Engineer: How does a nanobody grip a surface where acidic and basic side chains sit among amides and greasy groups, mostly on helices? The target is a putative quinol monooxygenase from Litorimonas.

The target sequence: MFMIIGQMTMAKEAMGSYAEDVQSLINDVVKEDGCEYYSLTVQDEEAGLISVTEIWSDEDALNVHLKQPWVQAFNEKYMSHLKSHSLKIYDGDYVRDF

The starting nanobody, numbered sequentially rather than by an antibody scheme: QVQLVESGGGLVQSGDSLRLSCTASGRTDSIYIMGWYRQAPGKRRELVADISLTGRTDYADSVKGRFTISRDNTKDTVYLQMNSLKPEDTAVYYCNAYSVSSLLFYWGKGTQVTVSS

In silico complex, binder last:
Amino acid sequence: MFMIIGQMTMAKEAMGSYAEDVQSLINDVVKEDGCEYYSLTVQDEEAGLISVTEIWSDEDALNVHLKQPWVQAFNEKYMSHLKSHSLKIYDGDYVRDF
Amino acid sequence: QVQLVESGGGLVQSGDSLRLSCTASGRTDSIYIMGWYRQAPGKRRELVADISLTGRTDYADSVKGRFTISRDNTKDTVYLQMNSLKPEDTAVYYCNAYSVSSLLFYWGKGTQVTVSS
């Protein structure tokens, strides 16, 4: 499984529209083949801090996702408001429920 | 953030081979995917092949077995070896790259490949 885990920092003035647009994005992403988990969560609105967790069944599923025109359009809309991010990709296997 | 410069396009005959190169500059340490798209007149731009930093490749069905993508991370360069070229392969070929720092795809200006019968 390919897992993307970390945080992004967005400009505070974009956080309202970002939060609304993210809900619409997630509704479409969870329908993609190979999407096991997808979360973009506002962790701290004042700091513009967003927690990111994505789980994809394999790298092919992730790469198809990245190429989606509506994913690219979402990222283009928010690129100028992205201050920084700390996202990592992990390749690992499900072990068990906790 | 990332600039892409293609080379190797040209006019060739059916059955010939051609090798495209694309070199990235700028924030090249952020590049996860490099690849090639093509657009023929009156058609939409379509994926030809791409390669990720992990070495995973993807090919359009129409080019499988004829085209090979490879990547040299020490030179920030992607290559497309095109064998057994057909008139249907005639298009402008665009290099692209996905940056994890901006979460965007970047595009080259394109290079013309023309395959005559």

Analyst: Every structure and outcome here is computed, not measured, with binding judged from each variant's modelled interface. At the start, the binder's CDR1 and CDR2 face the target's helical stretch from E59 to K67, while CDR3 reaches from L66 to H85. Each trial alters the template, meaning the best design so far.

Engineer: Is Y32→L + D50→Q + V100→S a tighter or looser binder than the template?

Analyst: Far looser, by prediction. Binder Y32 hydrogen-bonds to target E59 and rests on L66 and I89, D50 forms a salt bridge with target K67, and V100's backbone bonds to target H85. The variant has no reliable pose. Losing both a hydroxyl and a charge could explain that, but the replacements can't be separated.

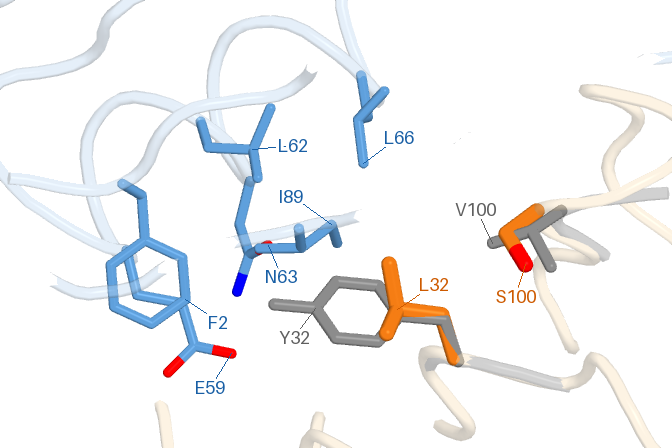
Y32→L and V100→S laid onto the template's pose, with old side chains gray, new ones orange and target residues, including E59, L66 and I89, blue. Each close-up shows one of several predicted models, with close polar atoms joined by dashes; only those that persist from model to model count as bonds in the text.

Engineer: Is binding impaired by T54→N + V100→R + L103→N?

Analyst: Yes, the prediction is severely impaired, with no dependable pose. In the template, T54 hydrogen-bonds to target E59, and L103 meets target N75 through backbone and packing. Putting polar groups in place of two hydrophobic CDR3 residues may be costly, though T54→N could contribute.

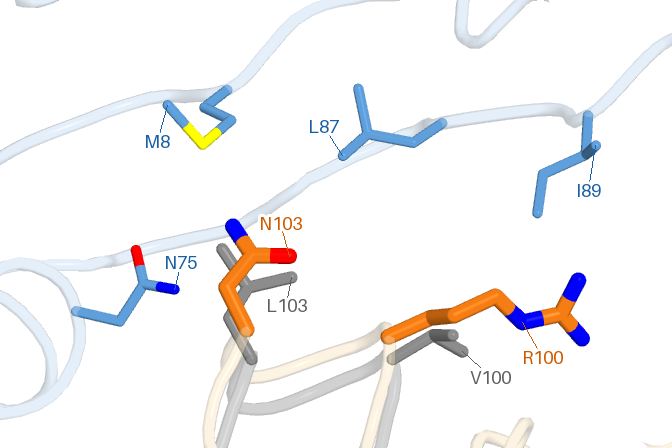
L103→N and V100→R near target M8, N75, L87 and I89.

Engineer: I need a binder at least as good as the template. Does S52→R + S101→A + L104→G clear that bar?

Analyst: No, it is predicted to fall far short, and its placement is uncertain. S52 bonds to target E59, S101's backbone to H85, and L104 lies against target N75, E76 and M79. Arginine may be too bulky for serine's place, and glycine removes leucine's packing surface.

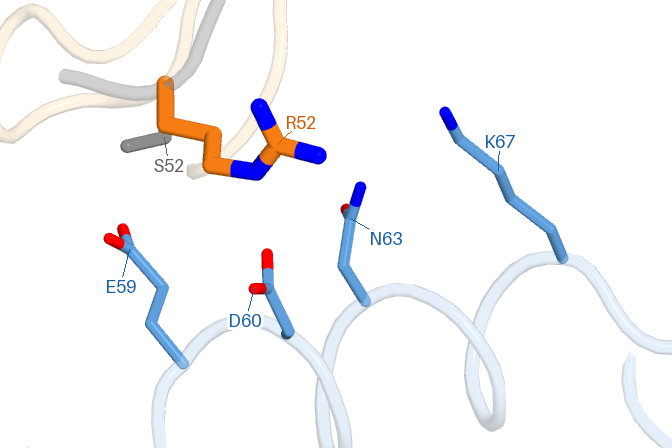
S52→R near target E59, D60, N63 and K67.

Engineer: Does Y32→T + R56→Y + V100→N strengthen binding?

Analyst: No, modelled binding gets much weaker, without a credible pose. Binder R56 forms a salt bridge with target D60, which tyrosine cannot, and threonine lacks Y32's reach toward target E59. Either loss, or the polar replacement for V100, might be responsible.

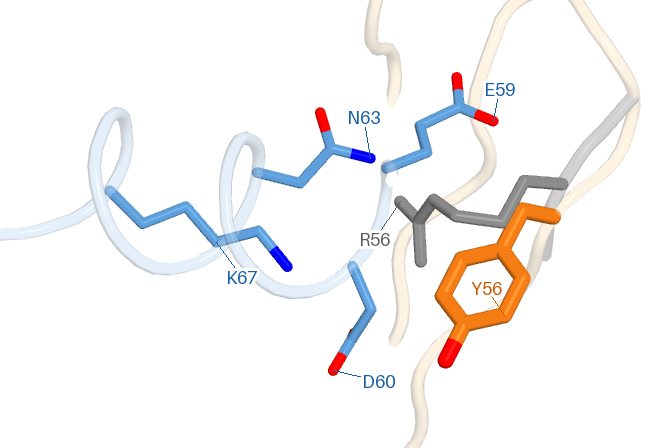
R56→Y near target E59, D60, N63 and K67.

Engineer: Is D50→E alone tighter or looser?

Analyst: Neither; predicted affinity is about the template's. The longer acid still pairs with target K67, although binder Y32 loses its packing on target L66. Lysine's flexibility probably accommodates either carboxylate.

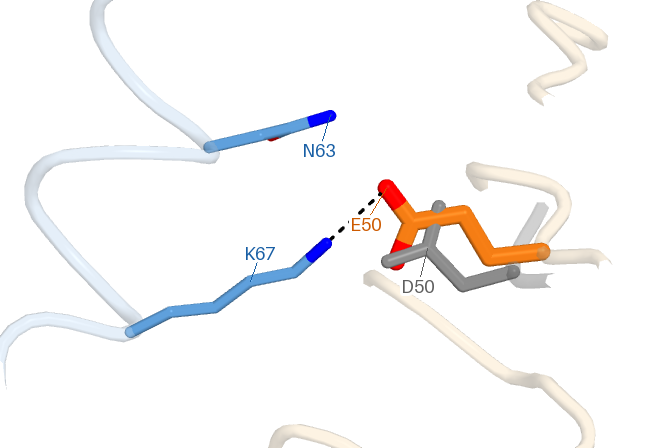
D50→E beside target N63 and K67.

Engineer: Does Y98→F impair binding?

Analyst: No, it's preserved in the prediction. Both rings lie against target L66, which suggests that this CDR3 position contributes through its nonpolar ring and has little use for the hydroxyl.

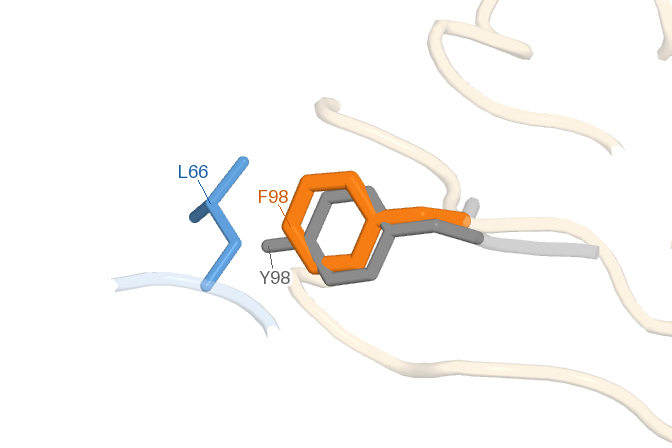
Y98→F beside target L66.

Engineer: Is S101→N at least as good as the template?

Analyst: Yes, it is expected to roughly match it. Serine and asparagine both bond to target H85 through the backbone, so the side chain plausibly matters little. The template remains the starting design.

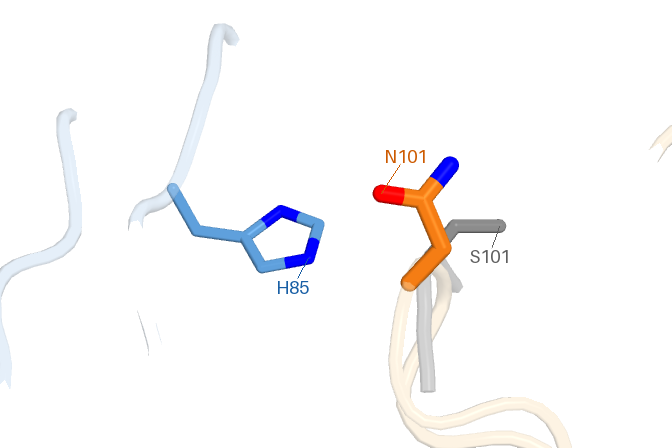
S101→N beside target H85.

Engineer: Does D50→K strengthen binding?

Analyst: No, predicted binding weakens drastically, and no trustworthy pose emerges. A positive group replaces the acid that pairs with target K67. Since glutamate is tolerated here, the likely cause is attraction turning into repulsion.

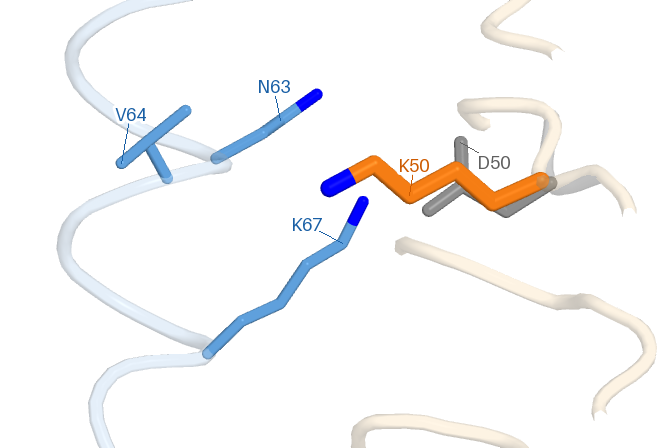
D50→K laid onto the template's pose, near target N63, V64 and K67.

Engineer: Tighter or looser with R56→V?

Analyst: Neither, according to the model. Arginine touches target E59, D60 and N63 and bridges to D60, but sits near the like charge of K67. Valine keeps only the E59 packing. Elsewhere, binder Y32 gains a hydrogen bond to target N63, D50 settles against K67, and L103 loses its packing on N75. Relief from repulsion may offset the lost bridge.

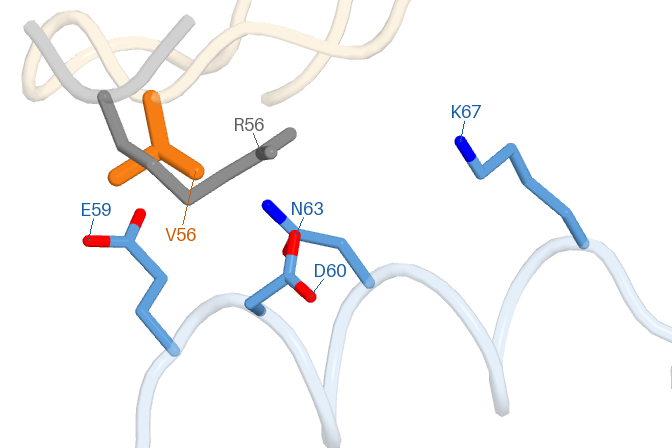
R56→V near target E59, D60, N63 and K67.

Engineer: Is binding impaired by F105→Y?

Analyst: Yes, it's predicted to be impaired. Both rings contact target L66, K67 and Q72, so the contacts don't explain the drop. One possibility is that the hydroxyl sheds water without finding a partner.

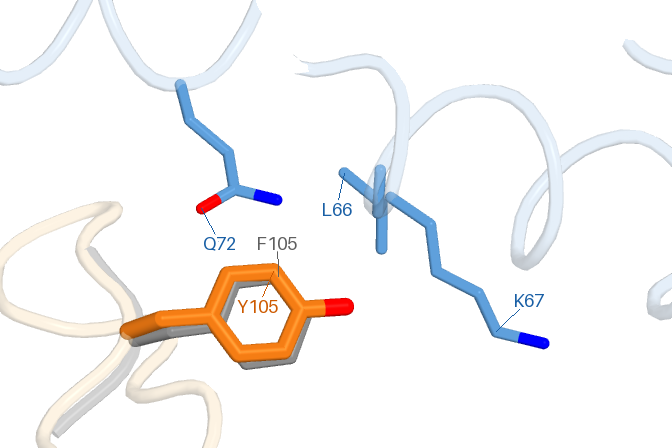
F105→Y against target L66, K67 and Q72.

Engineer: Does D50→T + L104→H + F105→N meet the template's standard?

Analyst: No, the prediction falls well short, with no convincing pose. This removes the acid facing target K67 and makes two CDR3 packing residues more polar, where they cover target L66, Q72 and M79. Any of these could hurt.

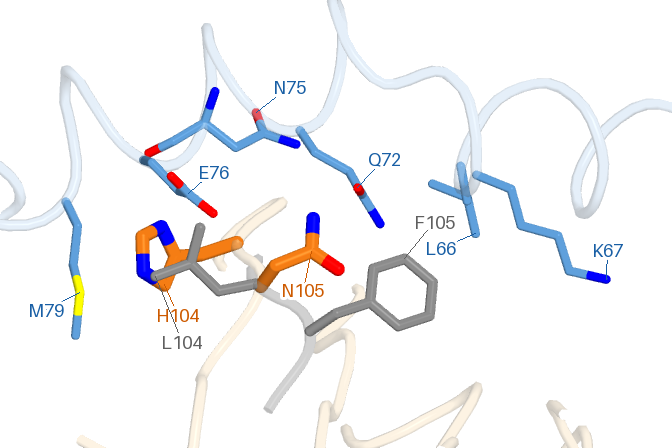
L104→H and F105→N near target L66, K67, Q72, N75, E76 and M79.

Engineer: Does R56→K strengthen binding?

Analyst: Yes, it strengthens predicted binding and becomes the template. Lysine keeps the bridge to target D60 and the packing on E59 and D60, while the N63 packing and the close approach to K67 disappear. Binder Y32 gains a hydrogen bond to target N63. Valine also allows that bond, so lysine's advantage may be that it keeps the bridge too.

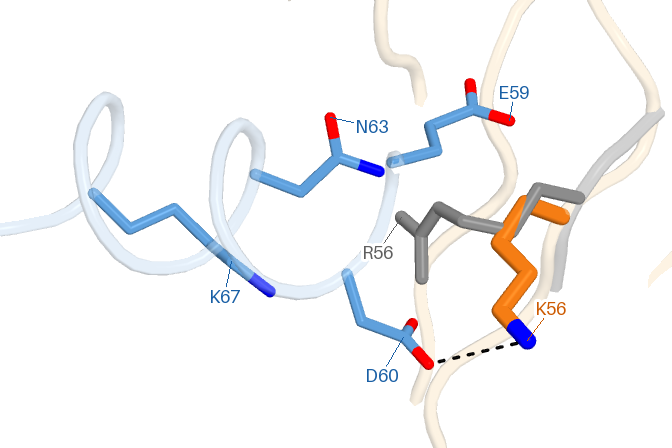
R56→K near target E59, D60, N63 and K67.

Engineer: Against this template, is Y32→I + T54→K + K56→H tighter or looser?

Analyst: Much looser in the model, and not reliably placed. Isoleucine can't make Y32's hydrogen bonds to target E59 and N63, T54's hydroxyl for E59 is gone, and mostly neutral histidine is a poor substitute for lysine at target D60. Their shares of the loss are unknown.

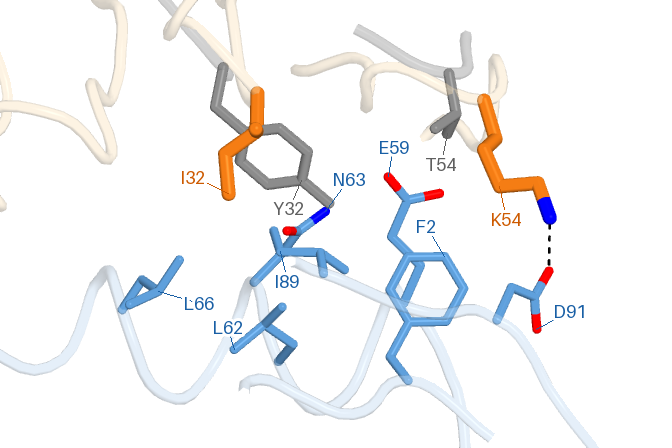
Y32→I and T54→K near target E59, N63, L66 and I89.

Engineer: Does I33→L + S102→T + L103→F impair binding?

Analyst: Not at all; predicted binding is enhanced, and all three replacements carry forward. L103 contacts target N75, whereas F103 keeps that backbone bond and spreads across target M8, N75, L82, H85 and L87. Position 33 goes from packing on target N63 to grazing N63 and L66, and 102 only brushes M79 either way. Binder Y32 and D50 gain packing on target N63 and K67 respectively, while S101 loses its backbone bond to H85. The ring covering a largely hydrophobic patch is the likeliest explanation, though it isn't tested alone.

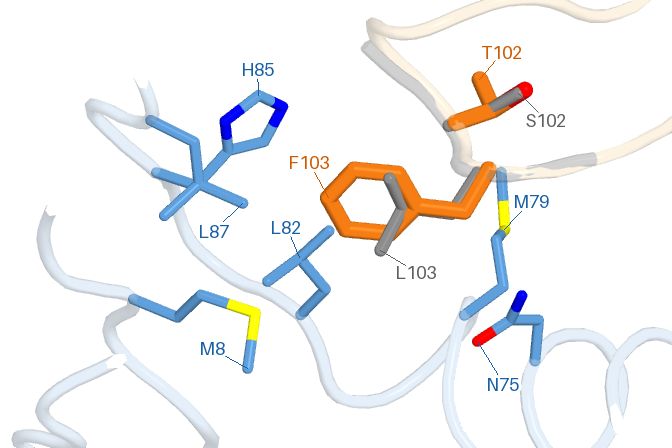
L103→F and S102→T near target M8, N75, M79, L82, H85 and L87.

Engineer: Does K56→R + D58→Y + S101→D at least equal that design?

Analyst: Yes, it is predicted to surpass it, and it becomes the template. Arginine keeps lysine's contacts with target E59 and D60. Binder D58, which bridges to target K67 in the outgoing template, becomes a tyrosine with no lasting target contact. Position 101 only skims target L82 and H85, before and after. Binder L33 and framework L47 now lean on K67, while Y32 and D50 lose their added packing. Repacking around K67 may help, but the contacts don't clearly explain the gain. Arginine's return also suggests that lysine's edge may depend on its neighbours.

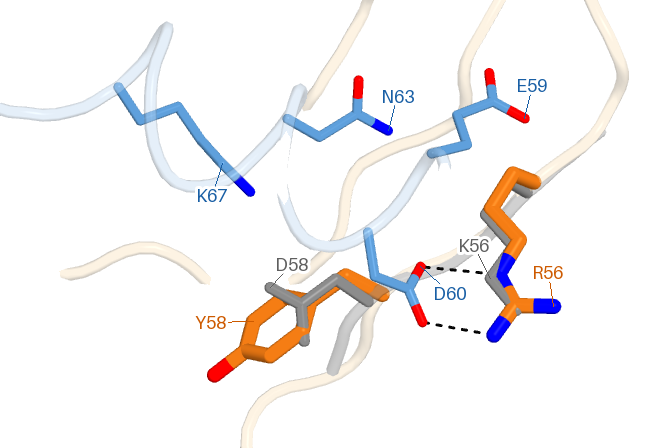
K56→R and D58→Y near target E59, D60, N63 and K67.

Engineer: Does L33→N + Y98→F + F103→K strengthen binding further?

Analyst: No, expected binding gets far weaker, with no settled pose. Y98→F, beside target L66, is neutral on the starting design, so suspicion falls on the others. Asparagine replaces the leucine against target K67, and lysine would bring a charge to the patch around target M8, L82 and L87.

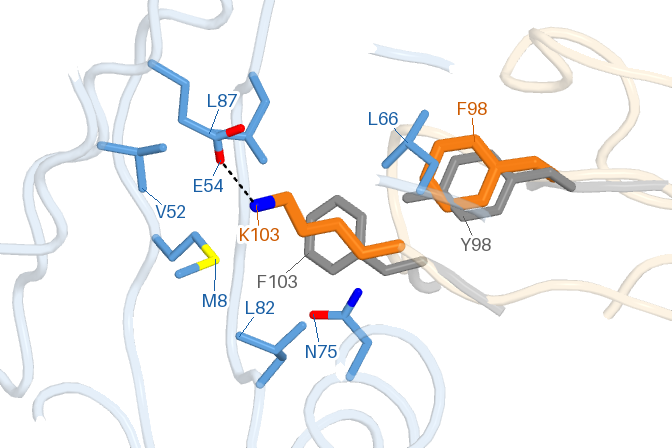
F103→K and Y98→F near target M8, L66, N75, L82 and L87.

Engineer: Is V100→I + T102→G + F103→L tighter or looser?

Analyst: Far looser, as computed. I100 keeps the backbone bond to target H85, and position 102 shifts from brushing M79 to brushing H85. L103 retains the N75 backbone bond, but of phenylalanine's packing partners only L87 remains. Binder L33 moves from target K67 to N63, which Y32 also presses against. This supports the ring's importance, although glycine may also loosen the loop.

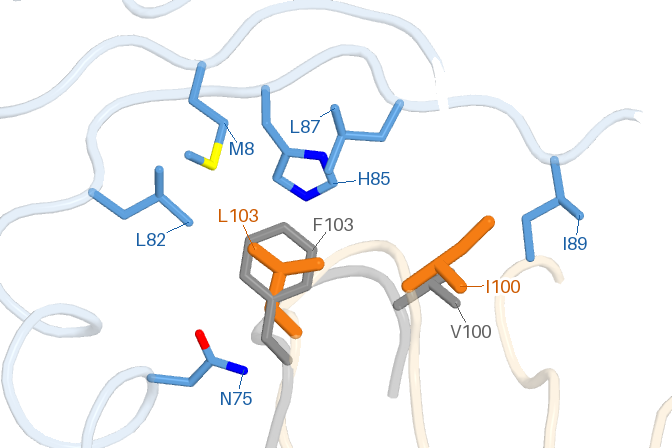
F103→L and V100→I near target M8, N75, L82, H85, L87 and I89.

Engineer: Is binding impaired by Y32→A + L33→Y + S52→T?

Analyst: Yes, heavily in the prediction, which offers no reliable pose. Alanine can supply neither Y32's bonds to target E59 and N63 nor its coverage of L66. Tyrosine adds bulk where L33 meets target K67, and threonine adds a methyl beside S52's bond to E59. Lost contacts and crowding are both plausible.

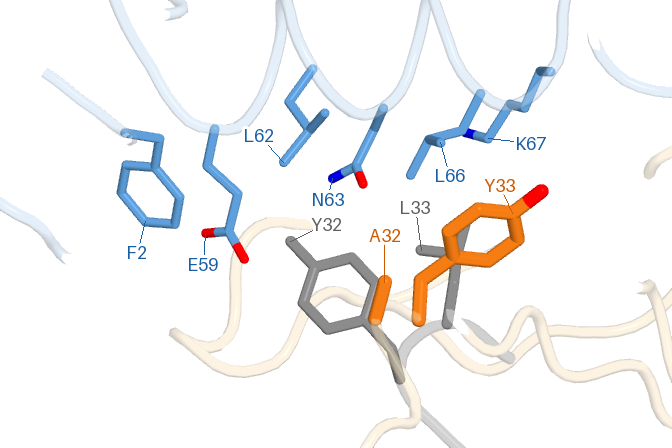
Y32→A and L33→Y near target E59, N63, L66 and K67.

Engineer: Which design is best overall?

Analyst: The one carrying I33→L + D58→Y + S101→D + S102→T + L103→F, with position 56 back at arginine. It is predicted to bind far better than the start, with a confidently modelled interface.

Its sequence: QVQLVESGGGLVQSGDSLRLSCTASGRTDSIYLMGWYRQAPGKRRELVADISLTGRTYYADSVKGRFTISRDNTKDTVYLQMNSLKPEDTAVYYCNAYSVDTFLFYWGKGTQVTVSS

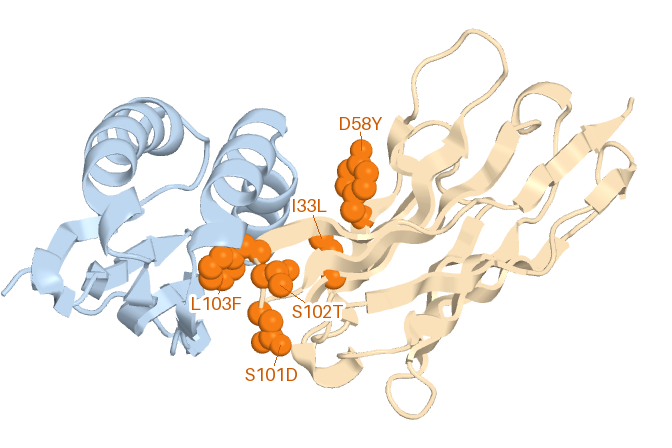
The final complex, with the target pale blue, the binder pale orange and side chains that differ from the start as orange spheres.

Engineer: What does this target want from a binder?

Analyst: The predictions favor hydrogen-bond donors around target E59, supplied by binder Y32, S52 and T54, with Y32 also reaching target N63 and L66. Those positions change only in combinations, so their individual importance is uncertain. Target K67 suits an acid at binder position 50, with L33 and L47 alongside. Target D60 pairs with lysine or arginine at 56, though valine is tolerated on the starting design.

In CDR3, they favor an aromatic ring at 98 against target L66, phenylalanine at 103 across M8, L82 and L87, leucine at 104 by M79, and phenylalanine at 105 against L66, K67 and Q72. The backbones of binder 100 and 103 bond to target H85 and N75, while 101 accepts several small polar side chains. The clearest things to avoid are a positive charge at 50 and a hydroxyl on the ring at 105. Combinations that remove Y32, or make the hydrophobic residues at 103 to 105 smaller or more polar, also fare poorly in the predictions.